The target is an SH3 domain-containing protein from Actinomycetes.

Target sequence: MLRNIRAAAAAMTATAVAATGLVLGTAGSAHATGHGEGYYGVWASGVNVRAGGGETCYLYPSAANCPTVQTTVSNPAQVWVYCQEEGAQVVGGNPYWVWVRTASGHRGYMASYYIDNATNWIDGVPDC

Starting minibinder sequence: MIVEIPFIYKGKNFEVEVDLSQFKYSSVEDLRQKITYKIMWKYGIDDKDDVEVFIDEEVALRR

Predicted complex (target, then binder):
Amino acid sequence: MLRNIRAAAAAMTATAVAATGLVLGTAGSAHATGHGEGYYGVWASGVNVRAGGGETCYLYPSAANCPTVQTTVSNPAQVWVYCQEEGAQVVGGNPYWVWVRTASGHRGYMASYYIDNATNWIDGVPDC
Amino acid sequence: MIVEIPFIYKGKNFEVEVDLSQFKYSSVEDLRQKITYKIMWKYGIDDKDDVEVFIDEEVALRR
Repeated sequence: MLRNIRAAAAAMTATAVAATGLVLGTAGSAHATGHGEGYYGVWASGVNVRAGGGETCYLYPSAANCPTVQTTVSNPAQVWVYCQEEGAQVVGGNPYWVWVRTASGHRGYMASYYIDNATNWIDGVPDC
Repeated sequence: MIVEIPFIYKGKNFEVEVDLSQFKYSSVEDLRQKITYKIMWKYGIDDKDDVEVFIDEEVALRR
């Protein structure tokens, strides 16, 4: 899924051939997307924000290593993403986990898969 | 290798023990940022601008 905005195309005889070509010409999806440390949406419901486990959770985040669910976040919640790292668990084909702060003030790890961003690695967010 | 890293939080001086083997870094600046996030994680600090970490090249080279 490309998260790029689609430009409107005018209807003309040649437009039927070229009308959709404007969208196809933007191949920026090959690059990591993101806007650095900051707020990101969550596209799912009931996403666990996890802690516990001490340094093992910090170094190798996963559901097993971070057994305490601090809170959950659901679309359209925003979380502040501090940094990202490869965790000990792949979720939805995404090997990365993010350290976040919720609007309620909880801090923890969540699978990056649930961050509303086009790429697994979030461009500009530091590695933890 | 475990080192003591000084930092300032809201005008007060502190130290934290850091195992440098836990970090992969490409520069002193990269290491400083990573240690800053670890301090924030360890002490529940929300704003990295409240934390100033002091790392010199000699410490970074010890890996």

All structures here are computed, and each change in binding reflects how a prediction rates the variant's interface, with nothing measured.

## Candidate 1

The predicted effect of K34L/K38W/M40F is that binding gets much weaker. All three positions lie in the binder's first helix. K34 forms a salt bridge with target D127, K38 forms one with target E55, and M40 rests against target Y82 and W99. The variant cannot be placed reliably, plausibly because hydrophobic side chains leave those acids without their partners.

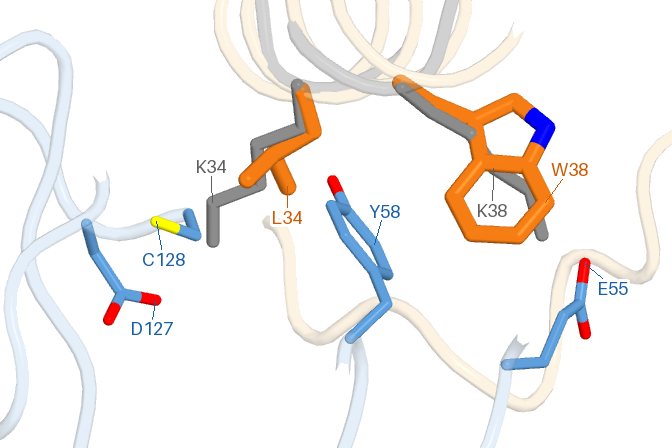
K34L/K38W overlaid on the earlier pose near target E55, Y58, D127 and C128, with old side chains gray, new ones orange and target residues blue. Throughout, dashed lines are the polar contacts of just the one model drawn; the text goes by what most predictions agree on, which may be fewer bonds.

## Candidate 2

In this binder, Y37Q/I45L/D46K is predicted to reduce binding sharply. Helix residue Y37 hydrogen bonds to target E37 and the backbone of target Y82, while loop residue I45 only grazes Y82. The binder's D46 pairs with target R107 and lies against target R101, so a lysine there probably meets repulsion. No dependable complex emerges to separate the effects.

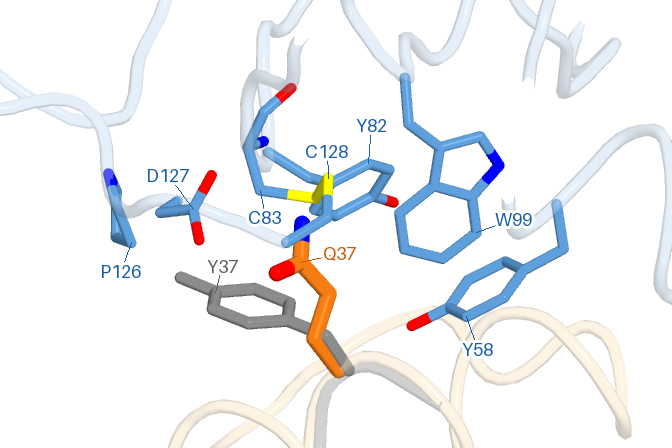
Y37Q overlaid on the earlier pose, near target Y82, C83, W99 and P126.

## Candidate 3

Owing to K34L/M40W/D46N, the modelled complex weakens greatly, leaving no trustworthy pose. Neither leucine nor asparagine carries the charge needed for the salt bridges to target D127 and R107. Tryptophan may also be too bulky for the spot beside target Y82 and W99.

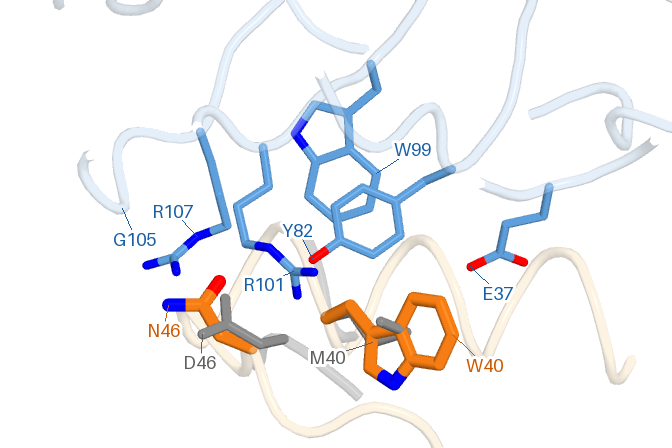
D46N/M40W overlaid on the earlier pose, near target Y82, W99, R101 and R107.

## Candidate 4

With K38I/M40Q/G44D applied, computed binding to the target is much reduced. Isoleucine cannot pair with target E55, and glutamine puts a polar group against target Y82 and W99. The binder's G44 hydrogen bonds to target R107 through its backbone, possibly in a loop shape that suits glycine. The variant's position is too uncertain to test these ideas.

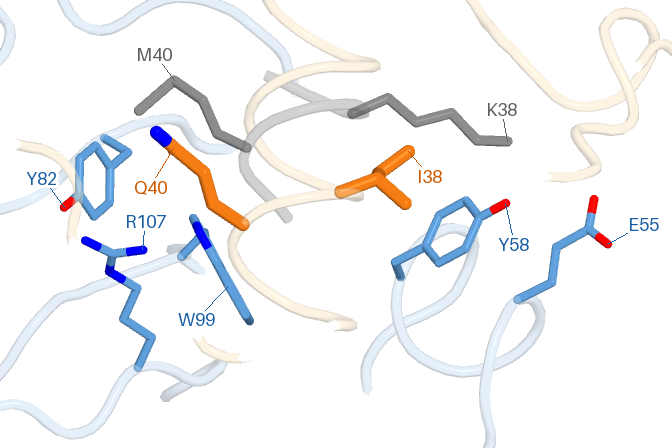
K38I/M40Q near target E55, Y58, Y82 and W99.

## Candidate 5

The complex with the binder bearing Y37R/K38Y/W41F is expected to be far looser than with the best design so far, which is still the starting sequence. Much of the helix's binding face changes at once, including W41, whose broad ring lies against target G54, E55, Y58 and W99. With no reliable pose, none of the replacements can be judged individually.

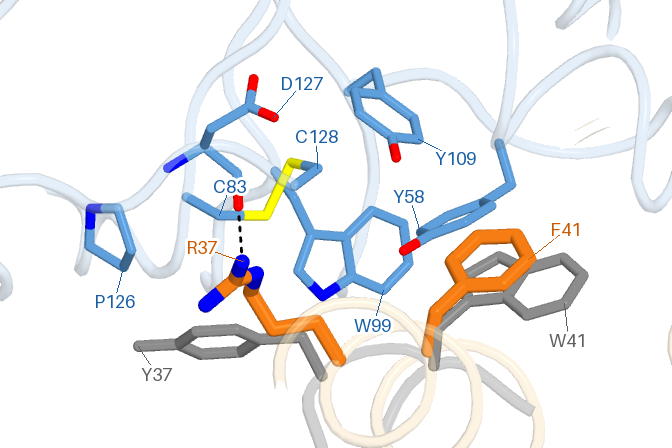
Y37R/W41F near target Y58, C83, W99 and Y109.

## Candidate 6

The predicted effect of I8T/W41F is weaker binding. Position 8, in the binder's first strand, has no lasting target contact either way. F41 still meets target Y58 and W99 and reaches target Y109, but loses target G54 and E55. The hydrogen bonds from the binder's Q22 and Y37 also disappear, suggesting that the larger tryptophan helps seat the whole interface.

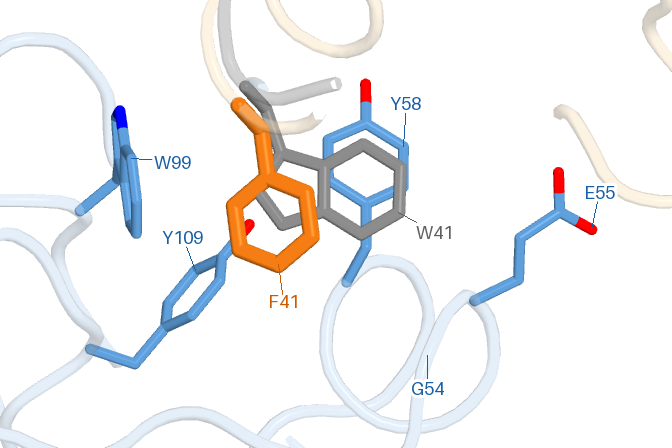
W41F among target G54, E55, Y58, W99 and Y109.

## Candidate 7

In this binder, Y37R/M40K is expected to reduce binding severely, and no convincing complex forms. Both old side chains touch target Y82 and W99. Placing positive charges against this largely nonpolar patch probably costs them favorable contact with water.

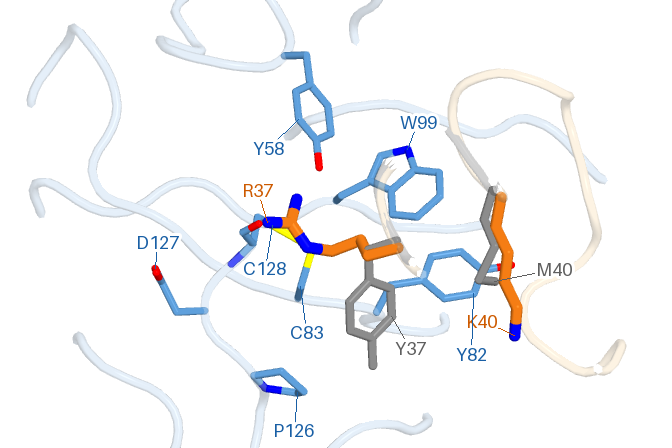
Y37R/M40K overlaid on the earlier pose, near target Y82, C83, W99 and P126.

## Candidate 8

Owing to Q22K/Y37M, the predicted complex weakens drastically. The binder's Q22 sits in a loop, hydrogen bonding to target E55 and touching target L59. Lysine could suit that acid, but methionine cannot reproduce the tyrosine's hydrogen bonds. The pose is unresolved, so the cause remains uncertain.

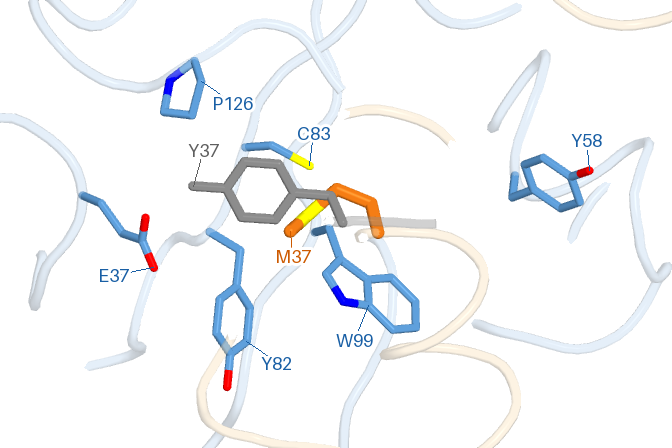
Y37M near target E37, Y82, C83 and W99.

## Candidate 9

With E4L/K38Y applied, modelled binding is enhanced, and this becomes the best design so far. Strand position 4 stays out of the interface. Y38 trades the lysine's salt bridge for a hydrogen bond to target E55, lies against target E55 and Y58, and adds a backbone hydrogen bond to that tyrosine.

The binder shifts, letting its K42 pair with target E55, while Q22 loses its hydrogen bond there and M40 leaves target W99. Tyrosine plausibly helps by offering both a ring and a polar tip. K38Y also appeared in candidate 5, so a poor combination need not condemn every member.

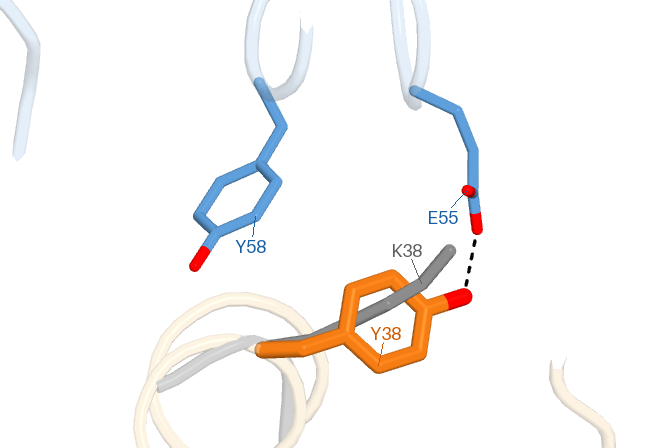
K38Y beside target E55 and Y58, with the old binder overlaid on the new pose.

## Candidate 10

The complex with the binder bearing K24R/S26D/W41D is predicted to be far looser than with the best design so far, and its arrangement is uncertain. Loop residue K24 only brushes target R3, and S26 has no regular partner. W41D is the natural suspect, since it removes the ring from target Y58 and W99 and puts a negative charge near target E55.

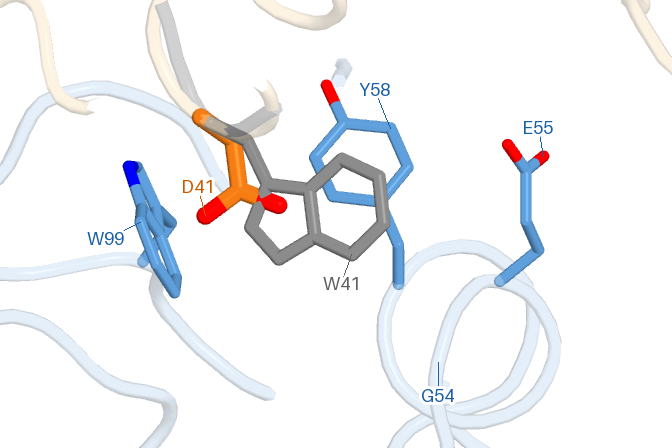
W41D overlaid on the earlier pose, near target G54, E55, Y58 and W99.

## Candidate 11

The expected effect of Q33K/Y37H is much weaker binding, with no dependable pose. Helix residue Q33 leans on target P126, and Y37 now spans target E37, Y82, C83 and P126. Histidine may not reach the same partners, though the added charge at position 33 could also matter.

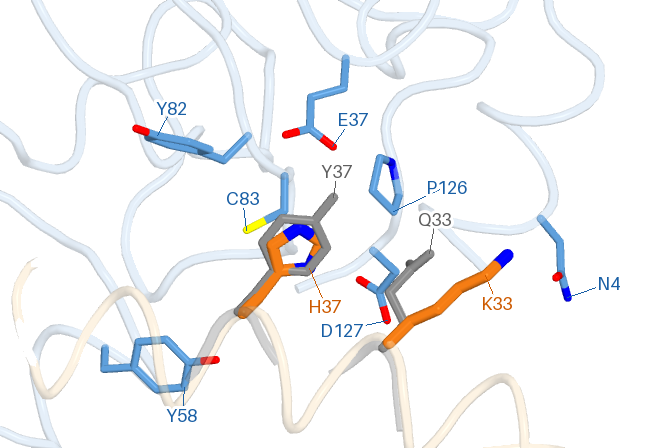
Y37H/Q33K near target E37, Y82, C83 and P126.

## Candidate 12

In this binder, E29F/Q33D is predicted to reduce binding. Helix position 29 gains no steady contact from the ring, and the shorter D33 hardly reaches target P126. The pose moves, and the binder's loop residue K48 loses its salt bridge with target E37. Aspartate may also be unwelcome near target D127.

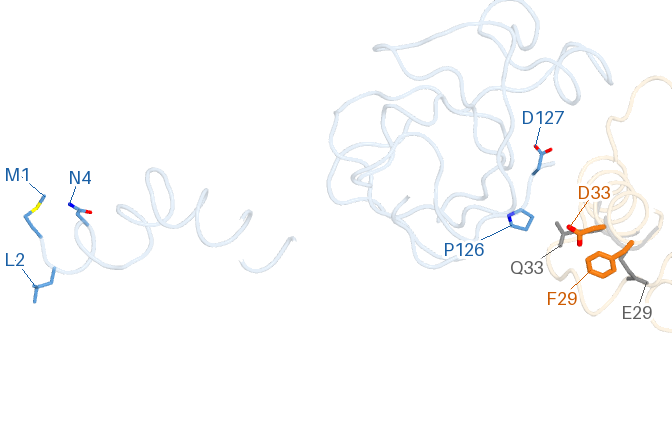
Q33D/E29F near target M1, L2, P126 and D127.

## Candidate 13

Owing to Y38E/I45H, the modelled complex weakens greatly and cannot be positioned with confidence. The binder's I45 is marginal to the interface, so Y38E seems the likelier cause. It removes the ring lying against target Y58 and sets one acid beside another, target E55.

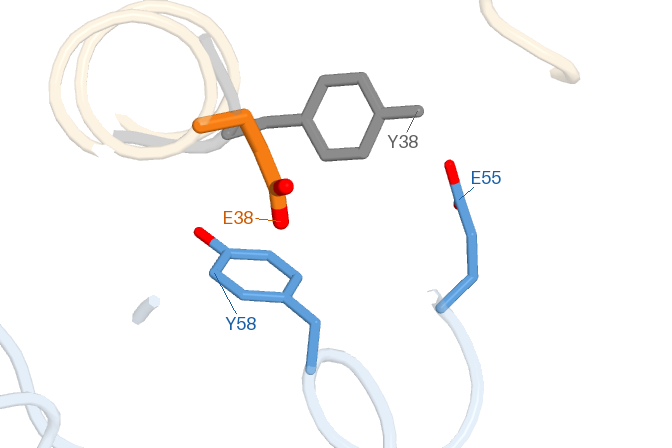
Y38E overlaid on the earlier pose, beside target E55 and Y58.

## Candidate 14

With S27P/E29Y applied, computed binding is reduced. Neither position holds a target contact before or after, yet the binder's Y37 no longer rests against target E37, and K42 loses its salt bridge to target E55. Direct contacts don't explain this, though changes around the start of the helix might alter how it sits.

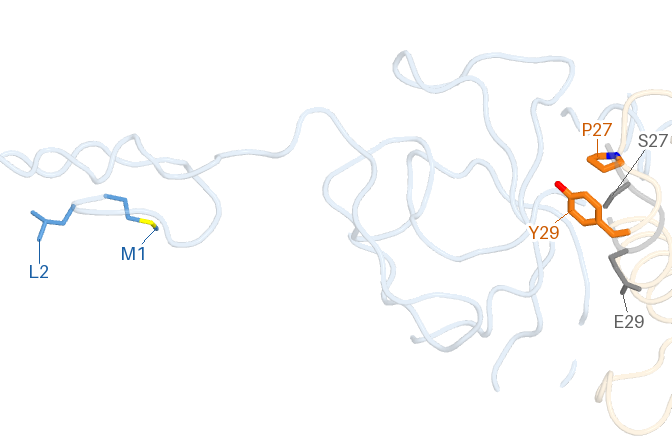
E29Y/S27P near target M1 and L2.

## Candidate 15

The complex with the binder bearing V28G/D30N/Y37N is expected to be tighter than with the best design so far, and these replacements carry forward. Helix position 28 remains free of the target. N30 gains a hydrogen bond to target D127, which the old aspartate may have repelled. N37 gives up target E37, Y82 and P126, keeps target C83 and makes a backbone hydrogen bond to target Y58.

As the binder resettles, Q33 slips off target P126, Y38 loses its backbone hydrogen bond and K42 parts from target E55. Tyrosine at 37 is therefore dispensable in this setting, although asparagine cannot take sole credit.

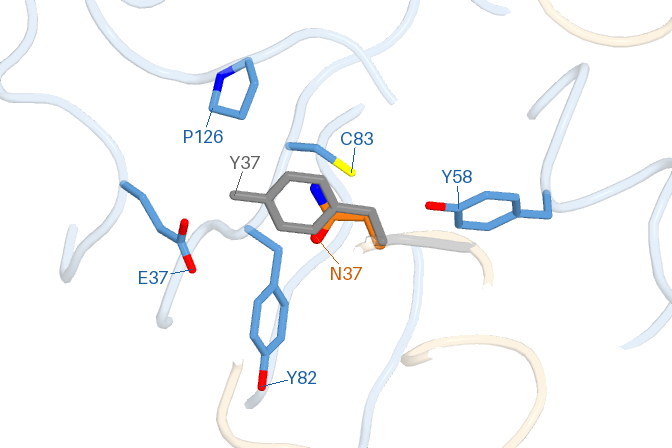
Y37N among target E37, Y58, Y82, C83 and P126.

## Candidate 16

The predicted effect of Q22K/N30M/Q33T is stronger binding, making this the best design so far. In a shifted pose, K22 keeps its contact with target L59 and adds a salt bridge to target E55, while T33 restores contact with target P126. These gains apparently outweigh the hydrogen bond to target D127 that M30 gives up. Q22K's earlier showing, in candidate 8, came with Y37M and a different background.

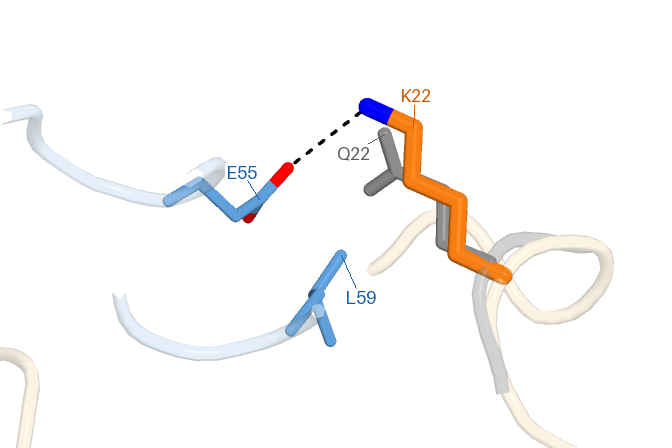
Q22K beside target E55 and L59.

## Candidate 17

In this binder, F23K/K34P/Y38F is expected to reduce binding sharply. P34 loses the salt bridge to target D127 and probably distorts the helix. F38 still touches target Y58 but has no hydroxyl for target E55.

The binder moves, with loop residue K23 leaving target L59 for D127 and C128, and K22 switching from target E55 to E85. Its N37 also loses the hydrogen bond to target Y58, and W41 loses target E55. The new salt bridges apparently cannot make up for the disrupted helix contacts.

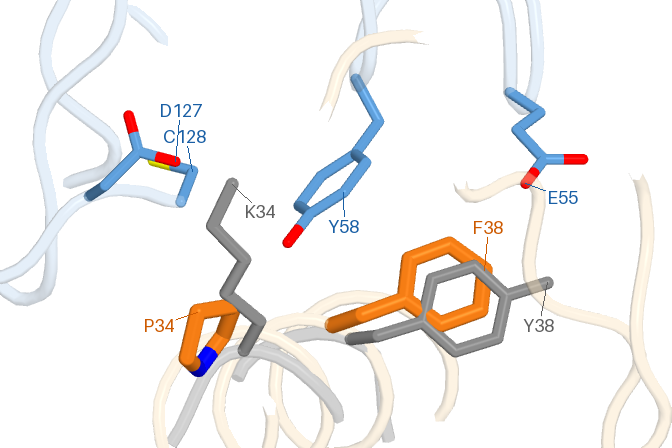
Y38F/K34P near target E55, Y58, D127 and C128.

## Candidate 18

Owing to K34L/N37A/D46Y, the predicted complex weakens greatly, with no credible pose. As in candidate 3, the charges that pair with target D127 and R107 are both removed. Alanine also offers less surface to target C83.

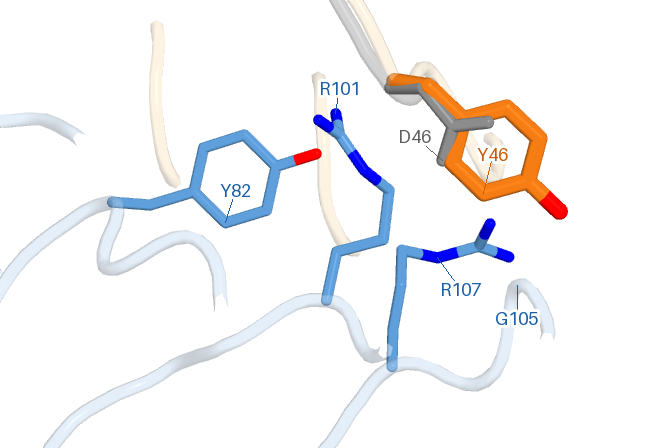
D46Y overlaid on the earlier pose, near target Y82, R101, G105 and R107.

## Candidate 19

With Y38F/W41F/I45T applied, modelled binding is much reduced, and the binder's placement is unreliable. I45 only skims target R107, so the aromatic replacements probably matter more. Phenylalanine lacks both the hydroxyl that Y38 offers target E55 and the breadth of W41.

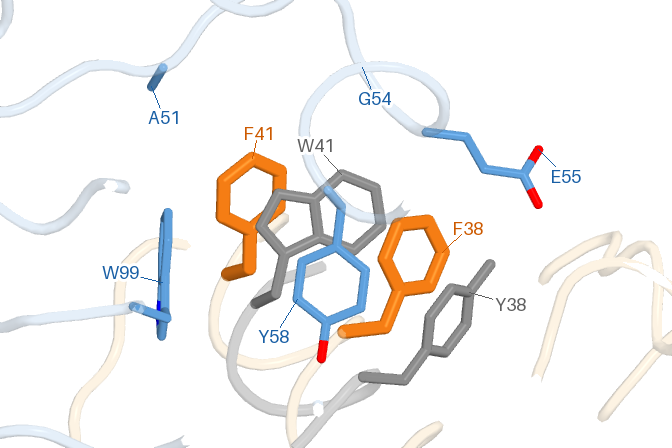
W41F/Y38F near target G54, E55, Y58 and W99.

## The final design

Candidate 16 is the best overall, with a confidently modelled interface and far stronger predicted binding than the start. It carries E4L/Q22K/V28G/D30M/Q33T/Y37N/K38Y.

Final sequence: MIVLIPFIYKGKNFEVEVDLSKFKYSSGEMLRTKITNYIMWKYGIDDKDDVEVFIDEEVALRR

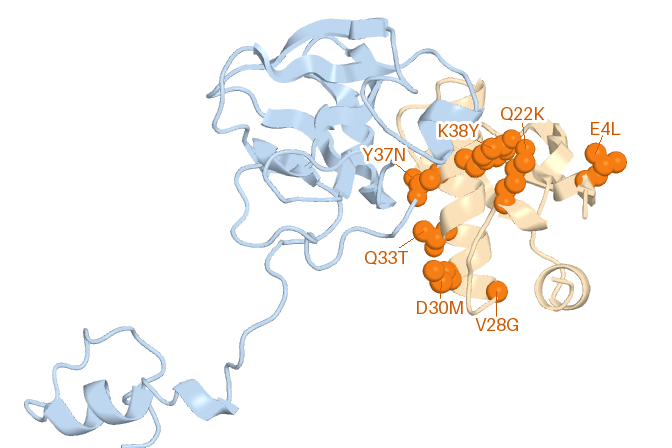
The final complex, with the target pale blue, the binder pale orange and side chains that differ from the start as orange spheres.

The predictions favor a helix with tryptophan at 41, covering target G54, E55, Y58 and W99, and tyrosine at 38, touching target Y58 and hydrogen bonding to target E55. Around these, they favor complementary charges: the binder's K22 with target E55, K34 with target D127, D46 with target R107 and K48 with target E37. The binder's F23, T33, N37 and M40 complete the fit against target L59, P126, C83 and Y82, respectively, with the small polar N37 also making a backbone hydrogen bond to target Y58.

They disfavor shrinking W41, removing Y38's hydroxyl, placing acids near target E55 or D127, losing the charge at binder position 34 or 46, and putting proline within the helix. Every variant that replaced M40 also fared poorly in the predictions. Because all replacements came in groups, these preferences are inferences, and positions 22, 37 and 38 especially need judging alongside their neighbors.